# Substitutions in a nanobody designed against magnesium chelatase

The starting design is a nanobody (VHH) whose three binding loops, CDR1 to CDR3, sit against a largely helical surface of a eukaryotic magnesium chelatase. All structures and effects on binding described here are computed, and none is measured.

Target sequence: MKAFEPGLLAKANRGILYVDEVNLLDDHLVDILLDSAASGWNTVEREGVSIKHPARFVLVGSGNPEEGELRPQLLDRFGMHAEIKTVCDASTRFKVVEERLKFDRNPEKFLDKEYDNLEHIRSTIKKAQYLLPKVKLSYEFRLLISQVCSELNIEGLRGDIVVNRAAKAHAALNDNTVVGASDIMSIIVLCLRHRLRKDPLGSAVTSQDKILALFAEKFNDYITL

Starting nanobody sequence: QVQLVESGGGLVQAGGSLRLSCGASGTIEAFAFMGWYRQASGKQRELVASISILGRTKYADSVKGRFTISRDNAKNTVYLQMNSLKPEDTAVYYCKAERYTTSGRYDYWGQGTQVTVSS

The two are predicted to dock like this:
Amino acid sequence: MKAFEPGLLAKANRGILYVDEVNLLDDHLVDILLDSAASGWNTVEREGVSIKHPARFVLVGSGNPEEGELRPQLLDRFGMHAEIKTVCDASTRFKVVEERLKFDRNPEKFLDKEYDNLEHIRSTIKKAQYLLPKVKLSYEFRLLISQVCSELNIEGLRGDIVVNRAAKAHAALNDNTVVGASDIMSIIVLCLRHRLRKDPLGSAVTSQDKILALFAEKFNDYITL
Amino acid sequence: QVQLVESGGGLVQAGGSLRLSCGASGTIEAFAFMGWYRQASGKQRELVASISILGRTKYADSVKGRFTISRDNAKNTVYLQMNSLKPEDTAVYYCKAERYTTSGRYDYWGQGTQVTVSS
Repeated sequence: MKAFEPGLLAKANRGILYVDEVNLLDDHLVDILLDSAASGWNTVEREGVSIKHPARFVLVGSGNPEEGELRPQLLDRFGMHAEIKTVCDASTRFKVVEERLKFDRNPEKFLDKEYDNLEHIRSTIKKAQYLLPKVKLSYEFRLLISQVCSELNIEGLRGDIVVNRAAKAHAALNDNTVVGASDIMSIIVLCLRHRLRKDPLGSAVTSQDKILALFAEKFNDYITL
Repeated sequence: QVQLVESGGGLVQAGGSLRLSCGASGTIEAFAFMGWYRQASGKQRELVASISILGRTKYADSVKGRFTISRDNAKNTVYLQMNSLKPEDTAVYYCKAERYTTSGRYDYWGQGTQVTVSS
């Protein structure tokens, strides 16, 4: 177990702090990391950027839930949660291996080839950051988001707030100034899946399925694609 | 690979009852909505009833109070209990399932089962 060093947070400023096996850390250490991320929180007006965890660094944790779980109160303090599955498709596995082998053979040539793609991504993000303060989320959609959260029995309002902010960011990434139902559909599972209470119906109905079904019911009139 | 298989159709006298079943195979993933549509000869396919994974139901006006939809989420199966059947209920009944992902909606249809209500 490594001791936490104050200088690590200073080095992560304006960057990403990645913590492997975060679920195995002492809850007190996780509290410190989350408190540090929150204390560096910047409002949209101060930086012109709204992020899902508005902090001077983005905290990214990973872990295997079968080896231990964060307490629900700590897990809820993360804005988003994703489940990462092993790639099983042979065609996709082949492509991943091929790209890795290309990189290993000539890292400089690989990076040069990817330069335009990386610059496109960078430009898209910069444009979205500029656009983000101008993105509007309608009263009606805000009400529908809160209805979804309420009917999922999500405690507190962090889920509602994170969905609001993530939907605006998604719209900005797509060069839109108005949040559409498709923006919300794209991010709502990431924002809410870890905030659900355990369901006695069991594993047959996943958190993703419950969230998307409720989203579909509430936004039915706006899902045209 | 997803296949919907209907069963329980047949011939019944007016006032009788039938229970339709539709099971999904080829996936363990749940469907946000499952339901029944019917198509009488020479008419357009119409919604009969639908049920969400959360148990919320919708019924066509013509079947309210006579038909009851239910589902078993663990088995990916939807049921339609049809009571007080009328000759106008005669149609091919199709099972439909809707799956939502973060990128879109996917619709699946069964091949249909004939329900015939004799006077």

Numbering is sequential along each chain and follows no antibody scheme. In the binder's CDR1, A32 rests on target A213, and F33 lies over target A216 and E217. In CDR2, S52 hydrogen-bonds to target E217, I53 meets target V205 and D209, and L54 lies against target K210 and L214. Binder R56 forms salt bridges with target E151 and E217, close to the like charge of target K218. In CDR3, Y100 contacts target A216 and I223, and T102 contacts target S186 and V189.

Each trial modifies the template, the best design so far, and is compared with it.

## Trial 1: F33→R

F33→R in CDR1 is predicted to be damaging. The arginine forms a salt bridge with target E217 but gives up the ring's packing against target A216 and E217. The charge pair apparently does not repay the loss of a flat, nonpolar face, and the template keeps F33.

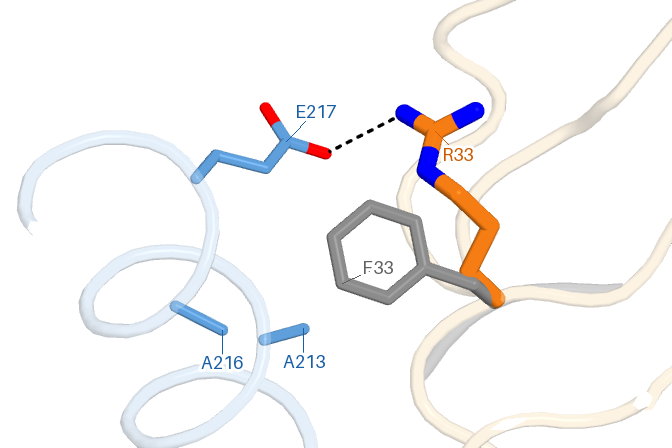
F33→R beside target A213, A216 and E217, with the old side chain in gray, the new one in orange and target residues in blue. Only one of the repeated predictions is pictured each time, with dashes for its possible hydrogen bonds; the text counts only contacts that most of the models share.

## Trial 2: S103→Y

S103→Y in CDR3 is predicted to be tolerated, with essentially no change. The serine only grazes target M185, and the tyrosine finds no lasting partner, while binder T102 loses contact with target V189. The substitution is not carried forward.

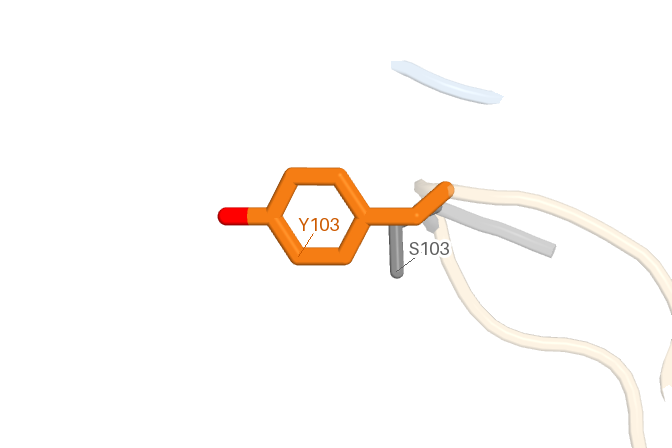
S103→Y, with no target residue near enough to be drawn.

## Trial 3: F33→S

With F33→S, the modelled interface deteriorates sharply. The variant cannot be placed reliably on the target, so its contacts are unknown. Serine is probably too small and polar to replace the ring over target A216 and E217. The template is unchanged.

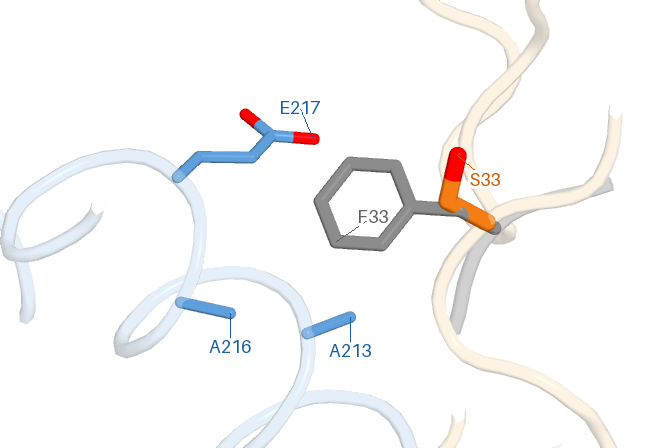
F33→S with target A213, A216 and E217.

## Trial 4: R56→Y and Y100→E

Together, R56→Y and Y100→E are predicted to diminish binding greatly, and neither is kept. No dependable arrangement of the complex emerges. The first substitution removes the charge that pairs with target E151 and E217, and the second puts a carboxylate where a ring meets the nonpolar target A216 and I223. Either could be costly, and the trial does not separate them.

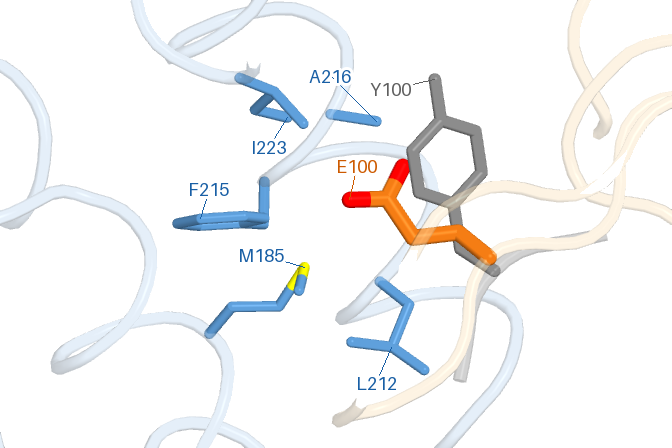
Y100→E overlaid on the template's pose, with target M185, L212, F215, A216 and I223.

## Trial 5: A32→L and R56→K

The variant with A32→L and R56→K comes out behind in the prediction and is set aside. Binder L32 contacts target D209 and L212 in place of A213. Binder K56 keeps the salt bridge to target E217 but not the one to E151, perhaps because an amine spans two carboxylates less readily than a broad guanidinium group does. Binder T102 also loses target V189. The share due to each substitution is unknown.

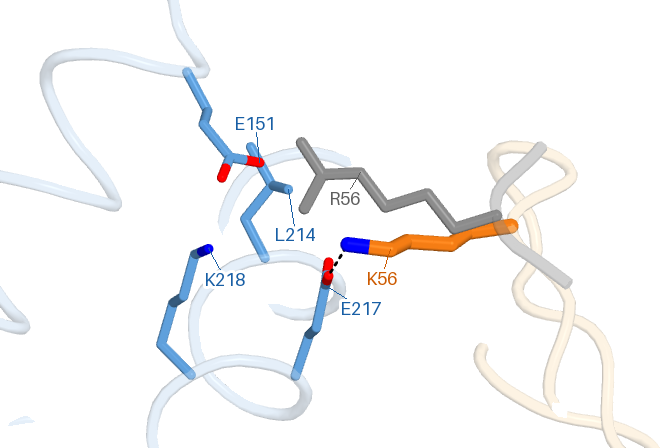
R56→K with target E151, L214, E217 and K218.

## Trial 6: T102→W

The modelled interaction gets weaker with T102→W, so the threonine stays. Tryptophan remains against target S186 and adds a backbone hydrogen bond with it, while binder Y100 gains target L212. The contact with target V189 is lost, however, which suggests that the bulky indole fits this patch poorly in the current orientation.

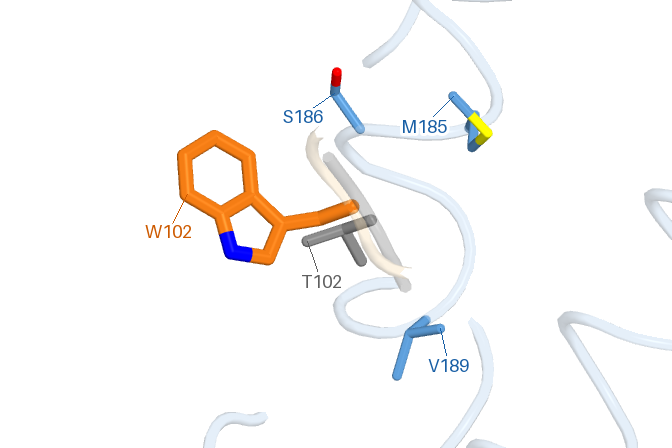
T102→W with target M185, S186 and V189.

## Trial 7: A32→R and S103→T

A32→R combined with S103→T is predicted to be severely damaging, and the template stands. The binder has no well-defined placement. Position 103 has little contact with the target and tolerates tyrosine, so the likelier cause is the long, charged arginine where a methyl group meets target A213, although it is not tested alone.

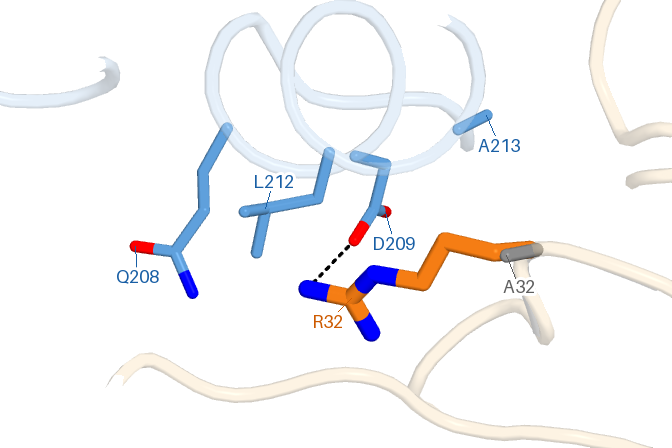
A32→R with target Q208, D209, L212 and A213.

## Trial 8: F33→Y

F33→Y is predicted to diminish binding and is not adopted. The tyrosine hydrogen-bonds to the backbone of target E217, and binder R56 gains packing against that residue, but the ring's original packing on target A216 and E217 is gone. As with arginine here, a polar interaction seems a poor exchange for the fit of phenylalanine.

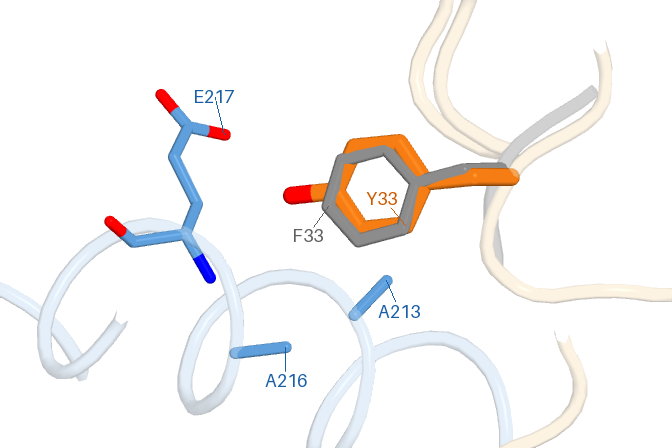
F33→Y with target A213, A216 and E217.

## Trial 9: L54→S

With L54→S in CDR2, the modelled interface improves, and the variant becomes the template. Where leucine lies against target K210 and L214, serine hydrogen-bonds to target E217 through both side-chain and backbone interactions.

The nanobody also shifts. Binder F33 gains packing with target N220, S52 with target E217, and I53 with target A213. In exchange, I53 leaves target V205, T102 leaves target S186, and R56 loses its salt bridge to target E151. A small hydroxyl side chain plausibly lets CDR2 settle around the E217 carboxylate, outweighing those losses.

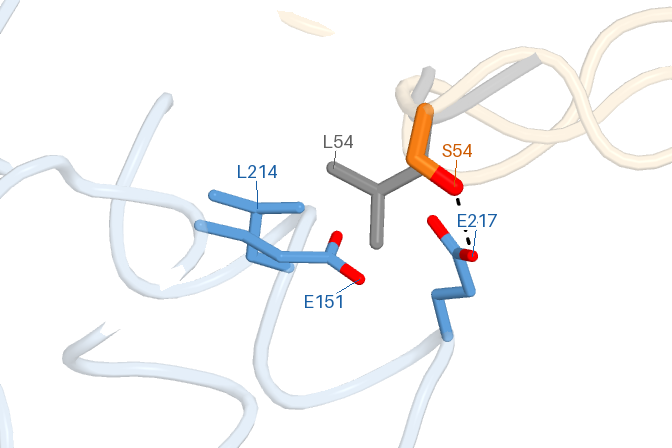
L54→S with target E151, L214 and E217, the previous binder overlaid on the new pose.

## Trial 10: A32→Y

A32→Y makes the modelled interaction much weaker and is discarded. No reliable binding geometry is found. Alanine sits directly against target A213 on the helix, and a phenol ring probably cannot be accommodated there without displacing the neighboring loops.

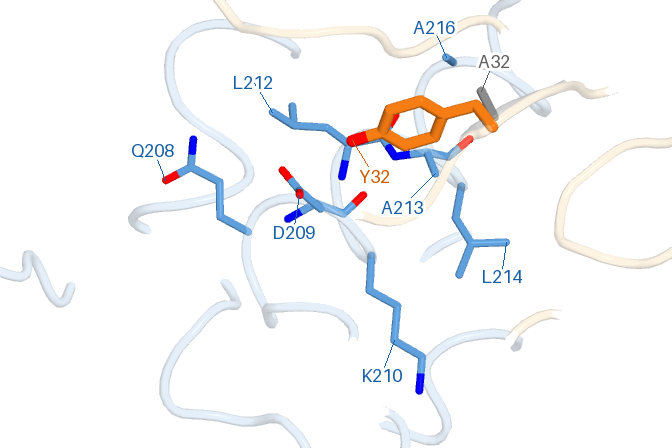
A32→Y overlaid on the template's pose, with target residues including D209, L212, A213 and A216.

## Trial 11: F33→E and S52→D

The pair F33→E and S52→D comes out far behind in the prediction, leaving the template as it is. In the template, F33 lies against target E217 and N220, and S52 hydrogen-bonds to that same glutamate. The variant's position is uncertain, but placing acidic side chains beside target E217 would be expected to cause repulsion, besides removing a ring and a hydrogen-bond donor.

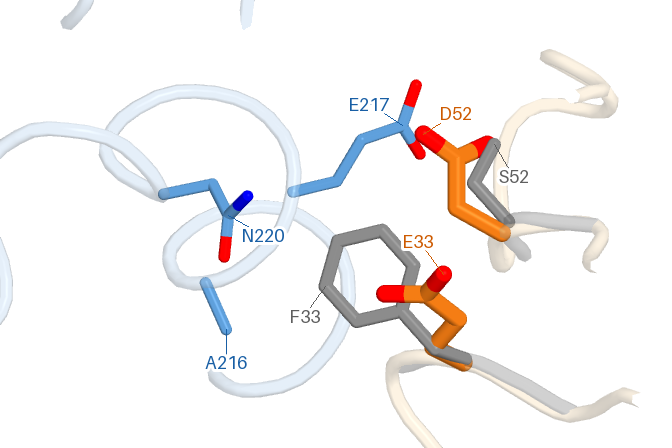
F33→E and S52→D overlaid on the template's pose, with target A216, E217 and N220.

## Trial 12: T102→Y

T102→Y is predicted to boost binding and joins S54 in the template. Since the shift, threonine only brushes target L212. Tyrosine reaches across target M185, S186, V189, Q208 and L212 and hydrogen-bonds to the backbone of M185. A ring with a polar tip appears well suited to this partly nonpolar patch. Size alone may not suffice, given trial 6, although tryptophan is tested there on a different template.

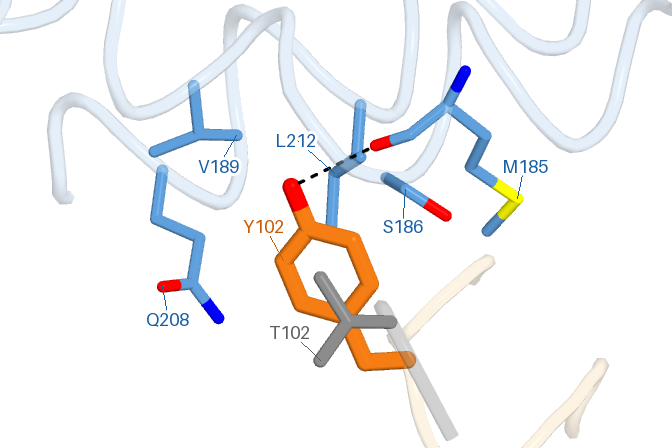
T102→Y with target M185, S186, V189, Q208 and L212.

## Trial 13: F33→S and R56→W

When F33→S is paired with R56→W, the modelled interface deteriorates greatly, and both are dropped. Binder S33 keeps none of the ring's contact with target E217 and N220. W56 removes the like charge near target K218 but only skims target E217, and binder Y100 loses target I223. Trial 3 suggests that F33→S could account for the result by itself.

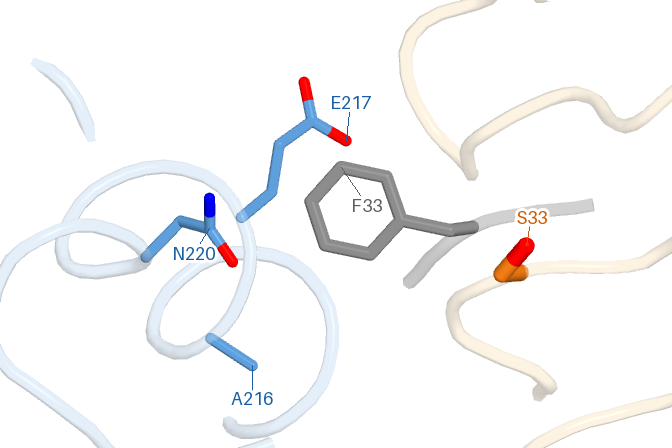
F33→S with target A216, E217 and N220.

## Trial 14: A32→P and Y102→L

A32→P with Y102→L is predicted to be strongly damaging, and the template is retained. Proline keeps target A213 and adds A216. Leucine touches only target M185, giving up the tyrosine's hydrogen bond and the rest of its patch. That loss is a plausible cause, but proline may also strain the CDR1 backbone.

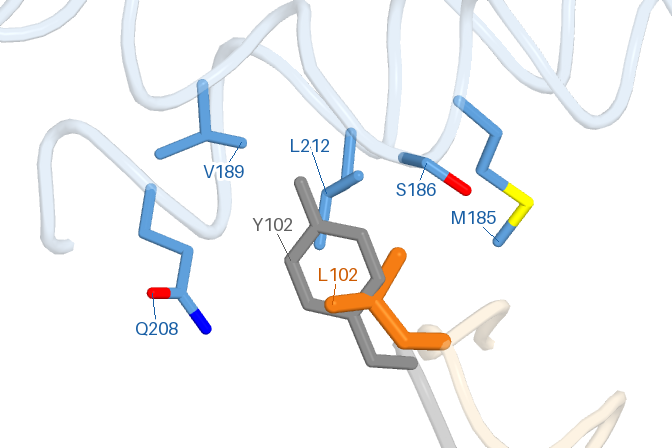
Y102→L with target M185, S186, V189, Q208 and L212.

## Trial 15: R56→H

R56→H comes out level in the prediction and is not carried forward. In this template, the arginine no longer forms salt bridges and sits near the positive target K218. Histidine hydrogen-bonds to target E217, while binder R105 loses contact with target L225. These changes may offset each other, or position 56 may matter little after the shift.

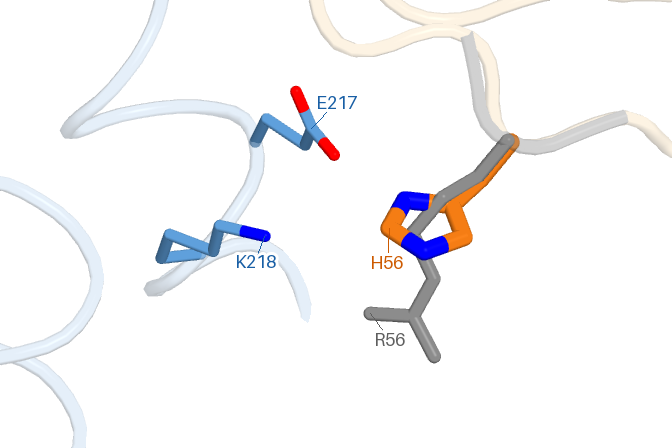
R56→H with target E217 and K218.

## Trial 16: Y100→K

The modelled interaction gets far weaker with Y100→K, and the template keeps its tyrosine. That ring lies against target A216, I223 and L225, whereas the lysine variant has no trustworthy placement. These partners are all nonpolar, so the patch probably disfavors charge of either sign, consistent with the glutamate in trial 4.

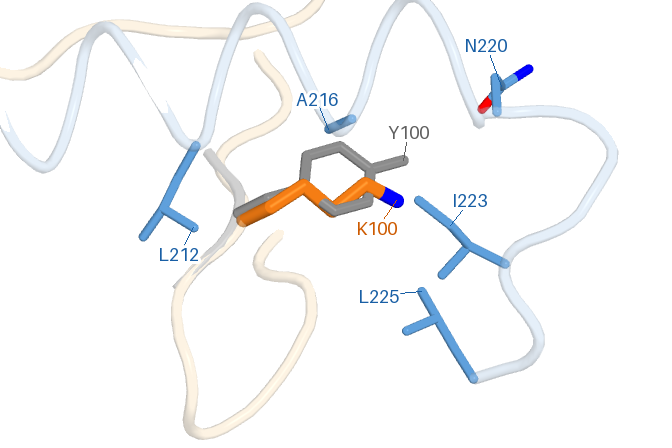
Y100→K with target L212, A216, N220, I223 and L225.

## Trial 17: I53→V and Y100→V

I53→V together with Y100→V is predicted to be advantageous, and both enter the template. Binder V53 keeps target A213 and L214 and adds E217. V100 keeps target A216 and trades I223 and L225 for M185. Elsewhere, binder T27 and E29 gain target V205 and A32 gains target A216, while Y102 loses target S186. Smaller nonpolar side chains may let CDR1 approach more closely, but neither substitution can be credited alone.

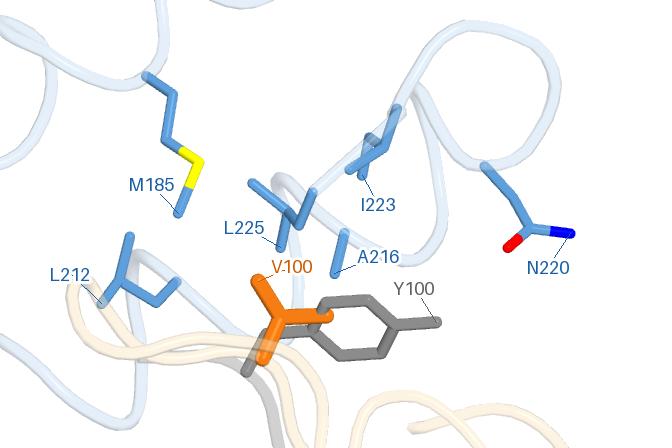
Y100→V with target M185, L212, A216, N220, I223 and L225.

## The design with I53→V, L54→S, Y100→V and T102→Y

The best design overall carries these four substitutions and comes out far ahead of the starting nanobody in the prediction. Its interface is modelled with confidence.

Final nanobody sequence: QVQLVESGGGLVQAGGSLRLSCGASGTIEAFAFMGWYRQASGKQRELVASISVSGRTKYADSVKGRFTISRDNAKNTVYLQMNSLKPEDTAVYYCKAERVTYSGRYDYWGQGTQVTVSS

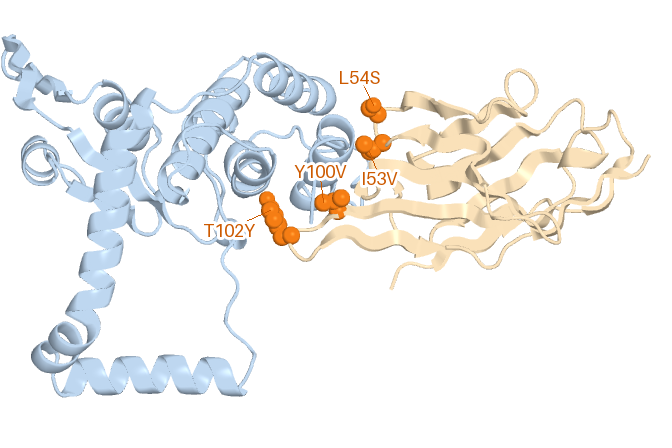
The whole final complex, with the target in pale blue, the binder in pale orange and side chains that differ from the start as orange spheres.

## What this target wants from a binder

The predictions favor a close fit along the target helix that carries A213, A216 and E217. In CDR1, this means a small alanine at position 32, against target A213 and A216, and phenylalanine at 33, against target E217 and N220. In CDR2, serines at 52 and 54 supply hydrogen bonds to target E217, with a compact aliphatic residue at 53 between them.

In CDR3, the predictions favor tyrosine at 102, spanning target M185, V189, Q208 and L212, and an uncharged, hydrophobic residue at 100, where valine does well in combination with V53. The final model also has a salt bridge from binder R99 to target D209 and a hydrogen bond from binder E29 to target S203, though no trial tests them. There is some latitude at binder position 56, which tolerates histidine after the shift, and at 103, which tolerates tyrosine in the starting design.

The predictions disfavor bulk at binder position 32, every tested replacement of F33, charge at 100 and, as a pair, acidic residues at 33 and 52. They also argue against trading well-fitted packing at 33 or 102 for an isolated hydrogen bond or salt bridge.